The target is a Fido domain-containing protein from the Terrabacteria group of bacteria. Its site combines helices with a stretch of strand, offering hydrophobic side chains, a few charged ones and exposed backbone. The binder is a nanobody of 122 residues.

Target sequence: MPPMPIEQMIKDDLDKILNLNIDVIDVTIELLLYVMKKQLFLDGNKRTAVIIANHYLISHGGGIIVVPAELVSEYKKLLILYYEDRSDDIKLFLKNKCWINV

Starting nanobody: QVQLQESGGGLVQAGGSLRLSCAASGTTDPIYLGGWYRQAPGKERELVASIDLGGSTNYADSVKGRFTISRDNAKNTVYLQMNSLKPEDTAVYYCAVLILTSDVDGMLVNYWGQGTQVTVSS

Modelled complex:
């Protein structure tokens, strides 16, 4: 069976993520990581994922996700494990170490 | 790698002016959000002013009308023009920037300057 067109599948997945009944920060983390991972397959601009995710979080009064400069190496390591489907530990790292809630 | 060079602090009499500069070097990645924080002895660090990539600004109520934040994207530099200075403006001023870095797949990375002293005498 041929897959759905990739654009429509992404729109459907984004709708599901944006309608999760969980805290705004947790939706934001799911949105960010989903778009970043899809951009690996689509050779897209990963900066767009960061901008969209932080725009969503800011517009809901939920603060911002940023990586402290001293933790960049840990972020890179955890992101690779996430891309390889070996660990989701990056989700707690982003929430506990990278979330500035205003 | 990324380095923030802060300058422009010092001693000034009340009513005077100073201009702080913060240049980001070691990268061509843009400053997504730039800002100045200050911390007086025994007080919490507070946001003074910020400017985003599109040029939109935000100011603490205590400095509105006296301070102006600006940016020069070609120099990757953020400026704080401080006019009508008061003794209560005395603090260490820290530049802080969020850079949209290519090195971490476009994630925002937060860098802090080392701080520059501003002293306003009465």
């Amino acid at each position: 069976m041929p897959p759905m067109p990739i654009e429509q599948m992404i729109k459907d997945d984004l709708d599901k993520i944006l309608n999760l009944n969980i805290d705004v920060i947790d939706v934001t983390i799911e949105l960010l990581l989903y778009v970043m991972k899809k951009q690996l397959f689509l050779d897209g601009n990963k900066r767009t994922a960061v901008i969209i995710a932080n725009h969503y979080l800011i517009s809901h009064g939920g603060g911002i996700i940023v990586v402290p400069a001293e933790l960049v190496s840990e972020y890179k390591k955890l992101l690779i494990l996430y891309y390889e489907d070996r660990s989701d530990d990056i989700k707690l790292f982003l929430k506990n170490k990278c979330w500035i809630n205003v | 790698q990324v380095q923030l060079q802060e300058s422009g602090g010092g001693l000034v009499q009340a009513g005077g002016s100073l201009r702080l500069s913060c240049a980001a070097s070691g990268t061509t990645d843009p400053i997504y959000l730039g800002g100045w924080y200050r911390q007086a002895p025994g007080k919490e660090r507070e946001l003074v002013a910020s400017i985003d990539l599109g040029g939109s600004t935000n100011y603490a109520d205590s400095v509105k009308g006296r301070f102006t934040i600006s940016r020069d994207n070609a120099k990757n530099t953020v400026y704080l023009q401080m006019n009508s200075l008061k003794p209560e403006d005395t603090a260490v001023y820290y530049c802080a920037v969020l850079i949209l870095t290519s090195d971490v797949d476009g994630m925002l990375v937060n860098y802090w300057g080392q701080g520059t002293q501003v002293t306003v005498s009465s």

All structures and binding outcomes here are computed, and none is measured. Numbering runs sequentially along each chain, without an antibody scheme. Every edit is in the binder, and each mutant is compared with the parent sequence, the best design up to that point.

Q: Is the Tyr111Phe mutant at least as good as the parent sequence?

A: No, it is predicted to fall short. In the parent, this CDR3 tyrosine rests on target Ala69. Phenylalanine keeps the ring and drops only the hydroxyl, yet the mutant cannot be placed reliably on the target. The known contact does not explain the loss.

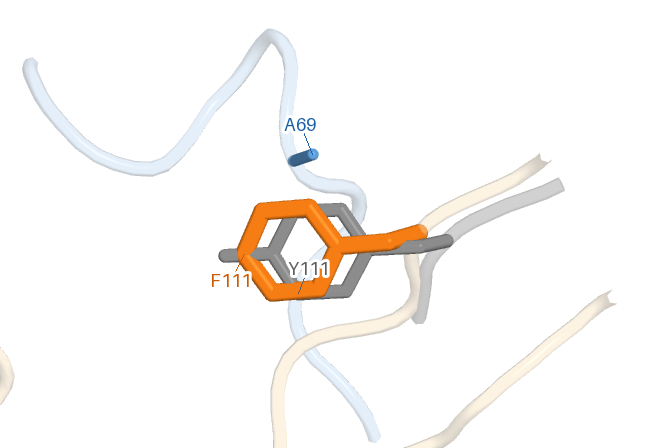
Tyr111Phe beside target Ala69, with the old side chain gray, the new one orange and target residues blue. In every panel, a dashed line is a polar contact in that particular model; a bond that most other predictions lack is treated as absent in the text.

Q: Would Leu108Ser leave the binder binding any differently?

A: Yes, more weakly in the prediction, with no dependable pose. Leu108, in CDR3, packs against target Val50, Ile64 and Val66 while its backbone hydrogen-bonds to that of target Val67. Serine could keep the backbone pairing, but is probably too small and polar to cover this hydrophobic patch.

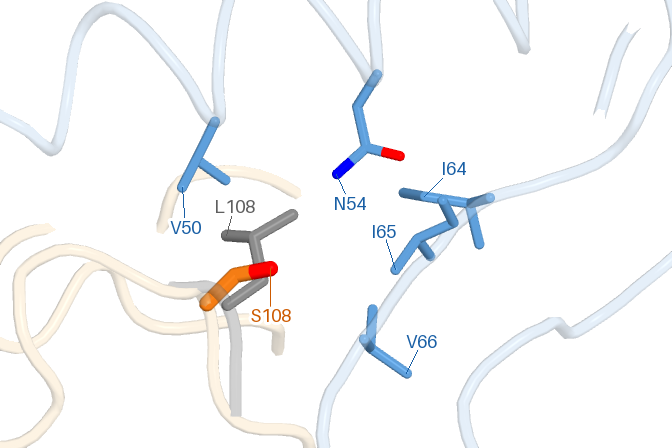
Leu108Ser with target Val50, Asn54, Ile64, Ile65 and Val66.

Q: What happens to affinity when Ser102Asp and Gly106Leu are introduced together?

A: Predicted affinity falls. Both CDR3 residues only graze target Arg47, and Gly106 also brushes target Val50. An acid near the arginine and a leucine near the valine sound complementary, but the modelled complex is uncertain. Either edit could be responsible.

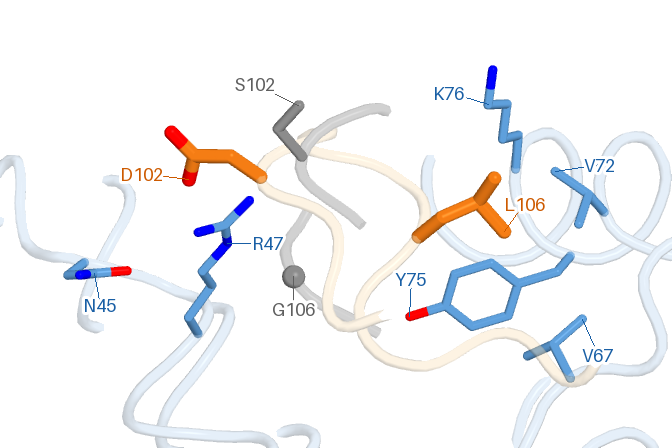
Ser102Asp and Gly106Leu laid onto the parent's pose, near target Arg47, Val72, Tyr75 and Lys76.

Q: Does combining Leu100Phe with Val109Asn reduce affinity?

A: Yes, the predicted drop is large, and no clear binding mode emerges. In the parent's CDR3, Leu100 lies against target Arg47 and Ile51, with a backbone hydrogen bond to the arginine, and Val109 touches target Ala69 and Val72. The ring may fit poorly and the polar asparagine may spoil a hydrophobic contact, but the effects cannot be separated.

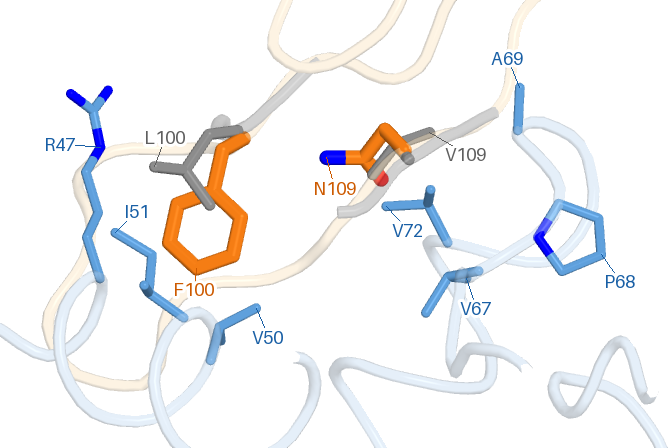
Leu100Phe and Val109Asn overlaid on the parent's pose, with target Arg47, Ile51, Ala69 and Val72.

Q: Does binding survive Asp103Tyr and Tyr111Leu intact?

A: No, modelled binding weakens sharply. The backbone of CDR3 Asp103 hydrogen-bonds to target Lys76, and Tyr111 covers target Ala69. The mutant loses both a negative charge near the lysine and the ring over the alanine. Its placement is too doubtful to show which matters more.

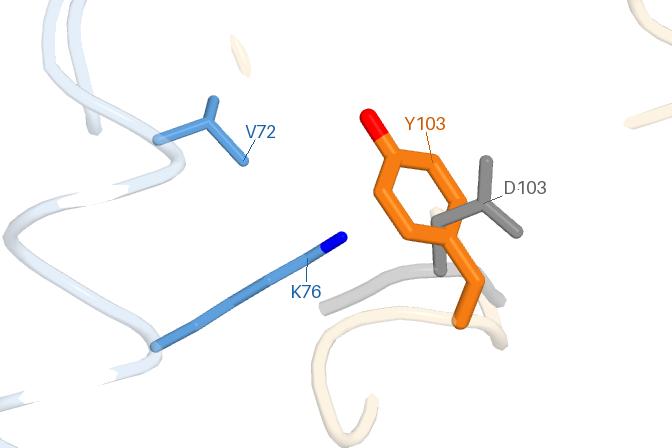
Asp103Tyr near target Val72 and Lys76.

Q: Does the mutant with Asp103Thr and Leu108Gly measure up to the parent sequence?

A: No, it is predicted to be weaker and has no trustworthy pose. Threonine removes the charge near target Lys76. Glycine strips the side chain from target Val50, Ile64 and Val66 and may loosen the backbone that pairs with target Val67. The result echoes Leu108Ser, though the threonine may contribute too.

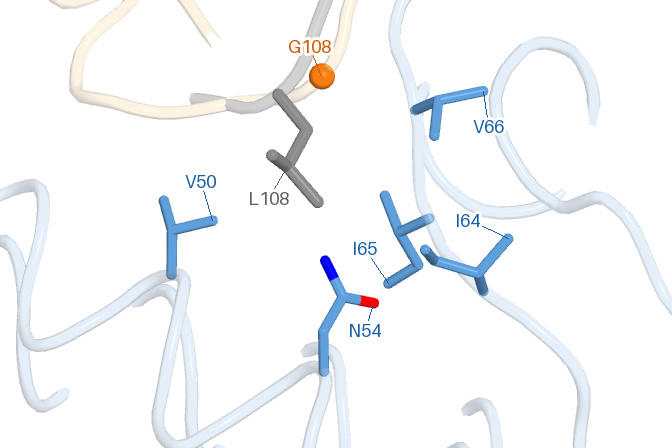
Leu108Gly with target Val50, Asn54, Ile64, Ile65 and Val66.

Q: Would Asp29Arg change how strongly the binder binds?

A: Yes, it is expected to bind more weakly. Asp29, in CDR1, forms a salt bridge with target Arg47. The edit replaces that attraction with two positive charges, a plausible reason why the mutant finds no convincing position.

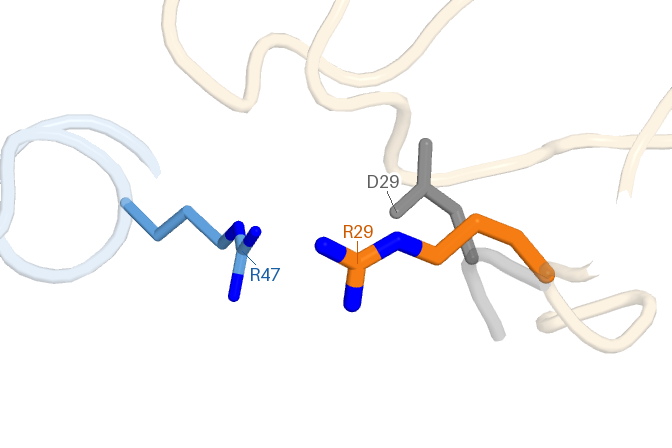
Asp29Arg beside target Arg47.

Q: What happens to affinity with Asp29Met?

A: Computed affinity falls, and the pose is again uncertain. Methionine is neutral, so it neither repels target Arg47 nor forms a salt bridge with it. Together, the two edits at this position suggest that losing the acid is itself costly.

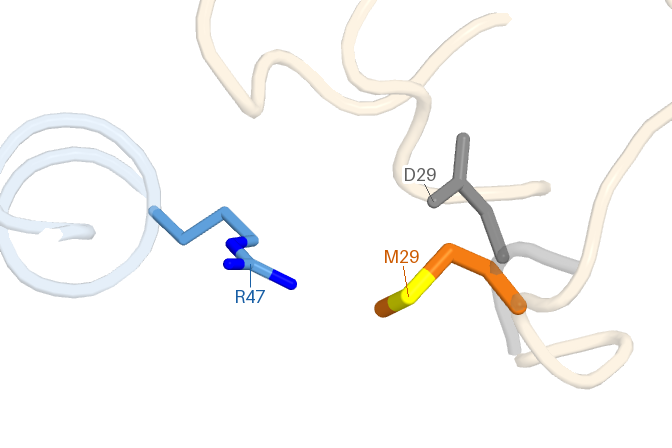
Asp29Met beside target Arg47.

Q: Does Gly106Ile reduce affinity?

A: Yes, it lowers predicted affinity and leaves the binding mode unresolved. Gly106 has only glancing contact with target Arg47 and Val50, so little packing is at stake. The CDR3 loop may need glycine's flexibility or small size, which would also fit the mutant containing Gly106Leu.

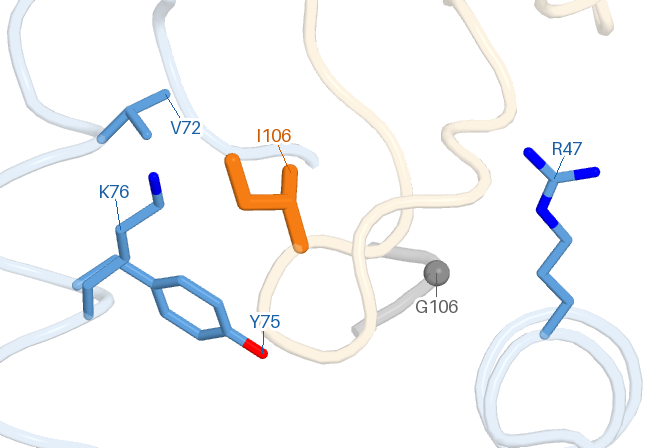
Gly106Ile laid onto the parent's pose, near target Arg47, Val72, Tyr75 and Lys76.

Q: Does binding survive Leu100Gln and Leu108Phe intact?

A: Yes, and it improves greatly in the prediction. Gln100 keeps leucine's packing on target Arg47 and Ile51 and its backbone hydrogen bond, while its amide adds a bond to the backbone of Arg47. Phe108 still touches target Val50 and pairs with target Val67, but trades target Ile64 and Val66 for Ile51.

Nearby, binder Asp105 reaches target Met36 and binder Met107 reaches target Leu32, while binder Val104 leaves target Lys76. The added hydrogen bond is an appealing explanation, but neither edit is tested alone here. Both are carried forward in the new parent sequence.

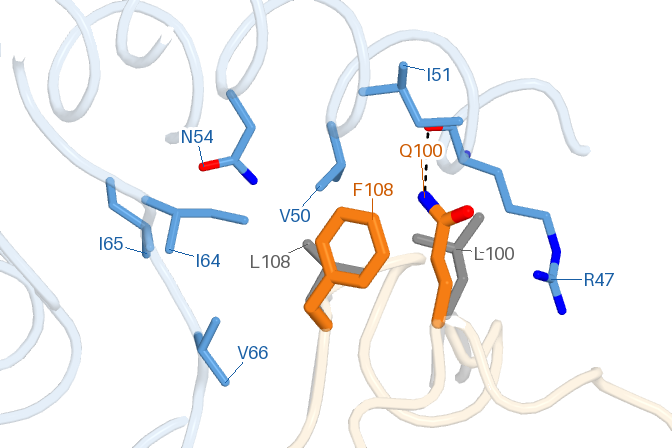
Leu100Gln and Leu108Phe with target Arg47, Val50, Ile51, Ile64 and Val66.

Q: Is the Gln100Phe mutant at least as good as this parent sequence?

A: No, it is predicted to fall far short. The ring packs against target Arg47, Val50 and Ile51, but both hydrogen bonds to Arg47 disappear, as do the binder's recently gained contacts with target Met36 and Leu32. Extra hydrophobic contact seems a poor substitute for glutamine's polar fit.

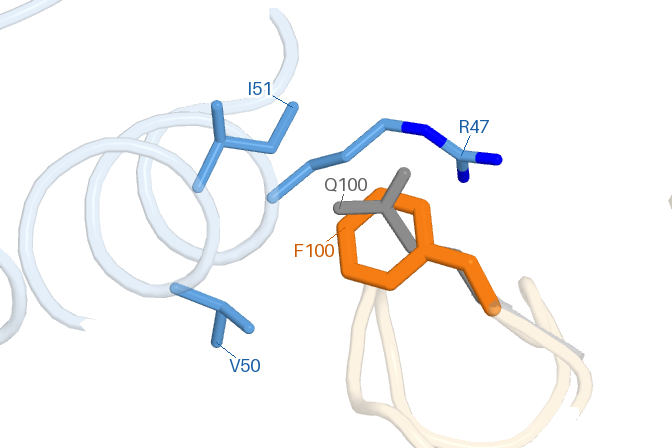
Gln100Phe with target Arg47, Val50 and Ile51.

Q: Would Met107Trp leave the binder binding any differently?

A: No, predicted binding is essentially the same. Tryptophan keeps this CDR3 position's contacts with target Leu32, Val50, Val67 and Tyr75, reaches target Ile65 and hydrogen-bonds to Tyr75. However, target Arg47 loses its salt bridge with binder Asp29 and its hydrogen bonds with binder Gln100. Gains and losses appear to cancel, and the parent keeps methionine.

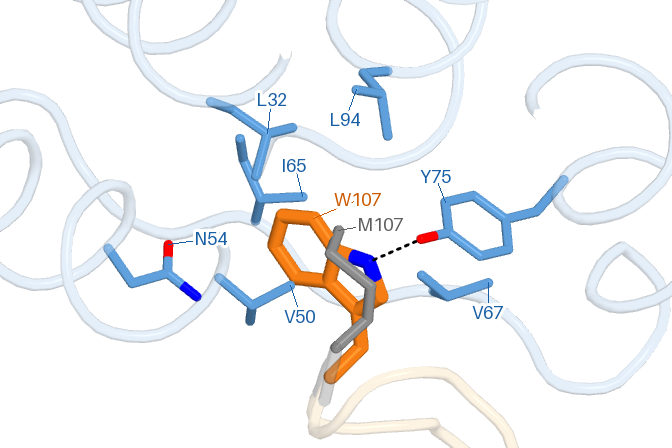
Met107Trp with target Leu32, Val50, Ile65, Val67 and Tyr75.

Q: What happens to affinity when Ser102Val and Val109Asp are introduced?

A: Predicted affinity falls steeply, and no reliable complex forms. Ser102 only skims target Arg47, whereas Val109 sits against target Val67, Ala69 and Val72. Burying a charge among those nonpolar residues would be costly, although the valine edit cannot be cleared of blame.

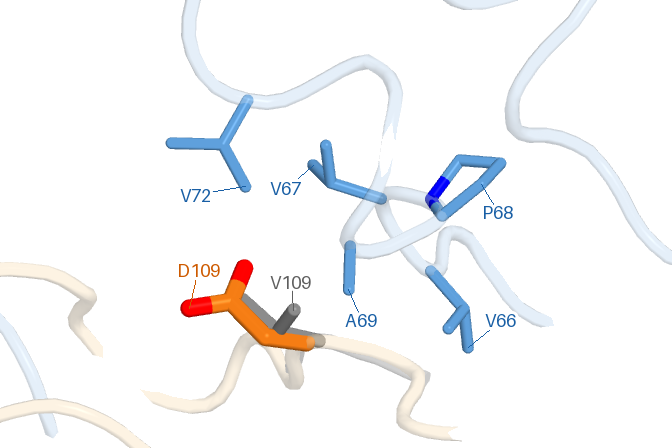
Val109Asp overlaid on the parent's pose, with target Val67, Pro68, Ala69 and Val72.

Q: Does Met107Ile reduce affinity?

A: Yes, modelled affinity drops. Isoleucine still touches target Val50, Val67 and Tyr75 but misses target Leu32. Binder Asp103 also loses its hydrogen bond to target Lys76, and binder Val104 shifts from target Val72 to Lys76. Methionine and tryptophan both reach Leu32, so length may matter here.

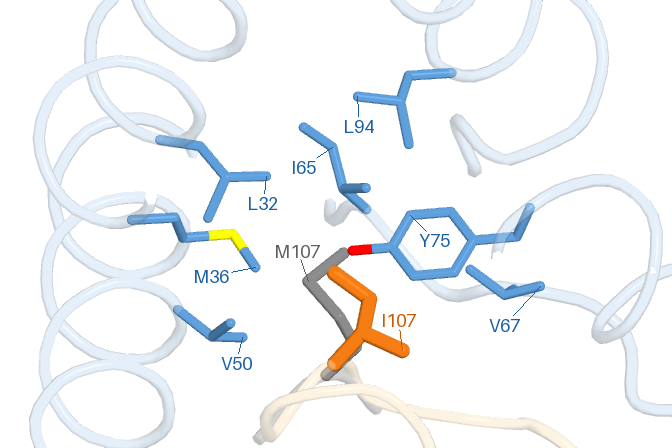
Met107Ile with target Leu32, Val50, Val67 and Tyr75.

Q: Does binding survive Phe108Asp intact?

A: No, it is predicted to weaken greatly. Aspartate keeps the backbone pairing with target Val67, touches target Val66 and forms a salt bridge with target Arg47. But the packing on target Val50 and Ile51 goes, and Arg47 loses its bonds to binder Asp29 and Gln100. The new salt bridge seems to displace existing interactions while leaving a hydrophobic surface poorly covered.

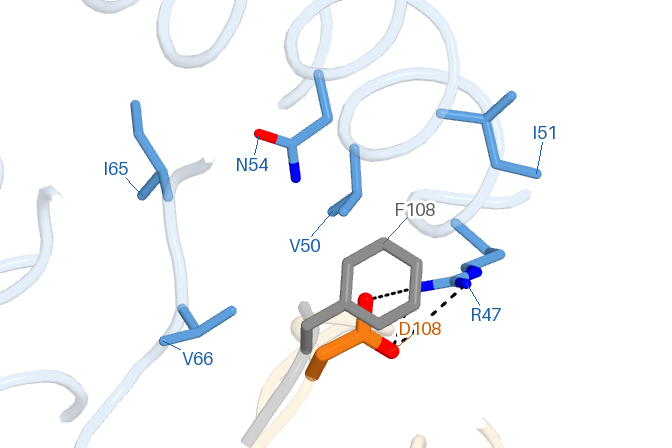
Phe108Asp with target Arg47, Val50, Ile51 and Val66.

Q: Does the Leu98Phe mutant measure up to the parent sequence?

A: Yes, it is predicted to surpass it. Leu98, near the start of CDR3, touches only target Val66. Phenylalanine adds target Ile64 and, at the target's C-terminal end, Ile100 and Val102.

Other parts of the binder join in: CDR1 Tyr32 meets target Ile51, CDR1 Leu33 meets target Val102, and framework Tyr37 meets target Ile100. This wider hydrophobic interface probably outweighs the contacts lost between binder Asp105 and target Met36 and between binder Met107 and target Val50. The mutant becomes the parent sequence.

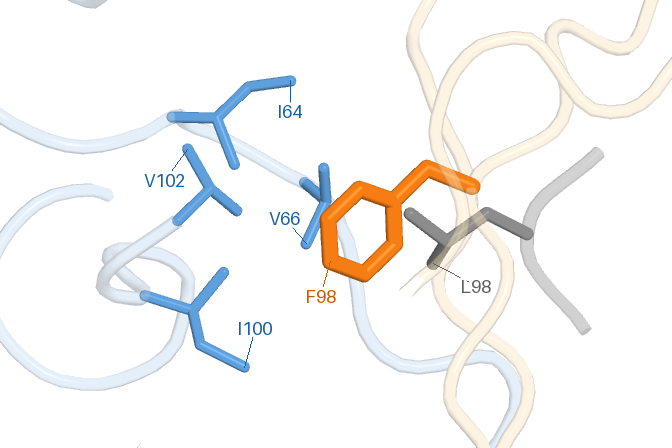
Leu98Phe with target Ile64, Val66, Ile100 and Val102.

Q: With Phe98 in place, would Gln100Phe change how strongly the binder binds?

A: Yes, it is expected to bind much more weakly. Glutamine hydrogen-bonds to the backbone of target Arg47 and packs on both Arg47 and Ile51, whereas the ring keeps only the packing on Arg47. The salt bridge from binder Asp29 also goes, along with the contacts of binder Tyr32 with target Ile51 and binder Asn58 with target Val102. A ring here seems to unsettle the surrounding interface.

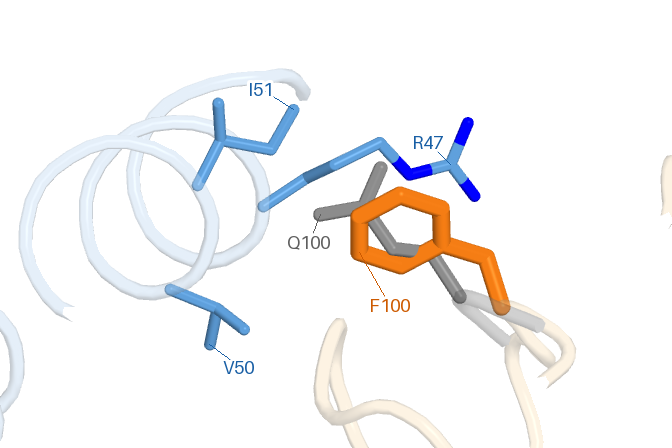
Gln100Phe beside target Arg47, Val50 and Ile51.

Q: What happens to affinity when Phe108Leu is introduced?

A: Predicted affinity rises. Restoring leucine gives up contact with target Val50 and Asn54, but keeps target Ile51, Val66 and the backbone pairing with Val67. Both Leu108 and binder Tyr32 now pack on target Ile64, so the smaller side chain may fit better alongside Phe98. The edit is kept. It also hints that Gln100 drove the earlier joint gain, though the background has since changed.

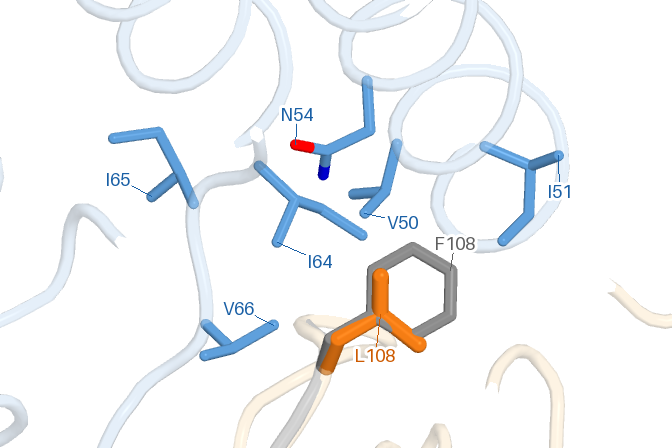
Phe108Leu with target Val50, Ile51, Asn54, Ile64 and Val66.

The best design overall is this last mutant, which differs from the start only by Leu98Phe and Leu100Gln. It is predicted to bind far better than the starting nanobody, with a confidently modelled interface.

Final nanobody: QVQLQESGGGLVQAGGSLRLSCAASGTTDPIYLGGWYRQAPGKERELVASIDLGGSTNYADSVKGRFTISRDNAKNTVYLQMNSLKPEDTAVYYCAVFIQTSDVDGMLVNYWGQGTQVTVSS

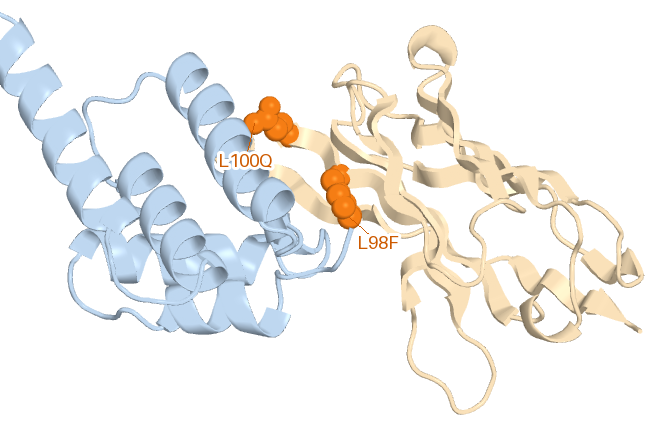
The whole final complex, with the target pale blue, the binder pale orange and side chains that differ from the start as orange spheres.

Q: What does this target want from a binder?

A: The predictions favor a CDR3 that pairs its backbone with target Val67 and Ala69, through binder positions 108 and 110, and covers the neighboring hydrophobic surface. Phenylalanine at binder position 98 reaches target Ile64, Val66, Ile100 and Val102, and leucine suits position 108 beside it. Position 107 favors a long hydrophobic side chain, methionine or tryptophan, that reaches target Leu32.

Polar partners are favored around the target's basic residues. Binder Asp29 supplies a salt bridge to target Arg47, and binder Gln100 hydrogen-bonds to that arginine's backbone. Binder Asp103, which forms a salt bridge with target Lys76 in the final model, and binder Val109 both look worth keeping, though each is changed only alongside another edit.

The predictions disfavor phenylalanine at binder position 100, small or charged residues at 108, isoleucine at 107, bulk in place of Gly106, and replacing Asp29 or Tyr111. A new contact appears to help only when it does not cost too much of the surrounding interface.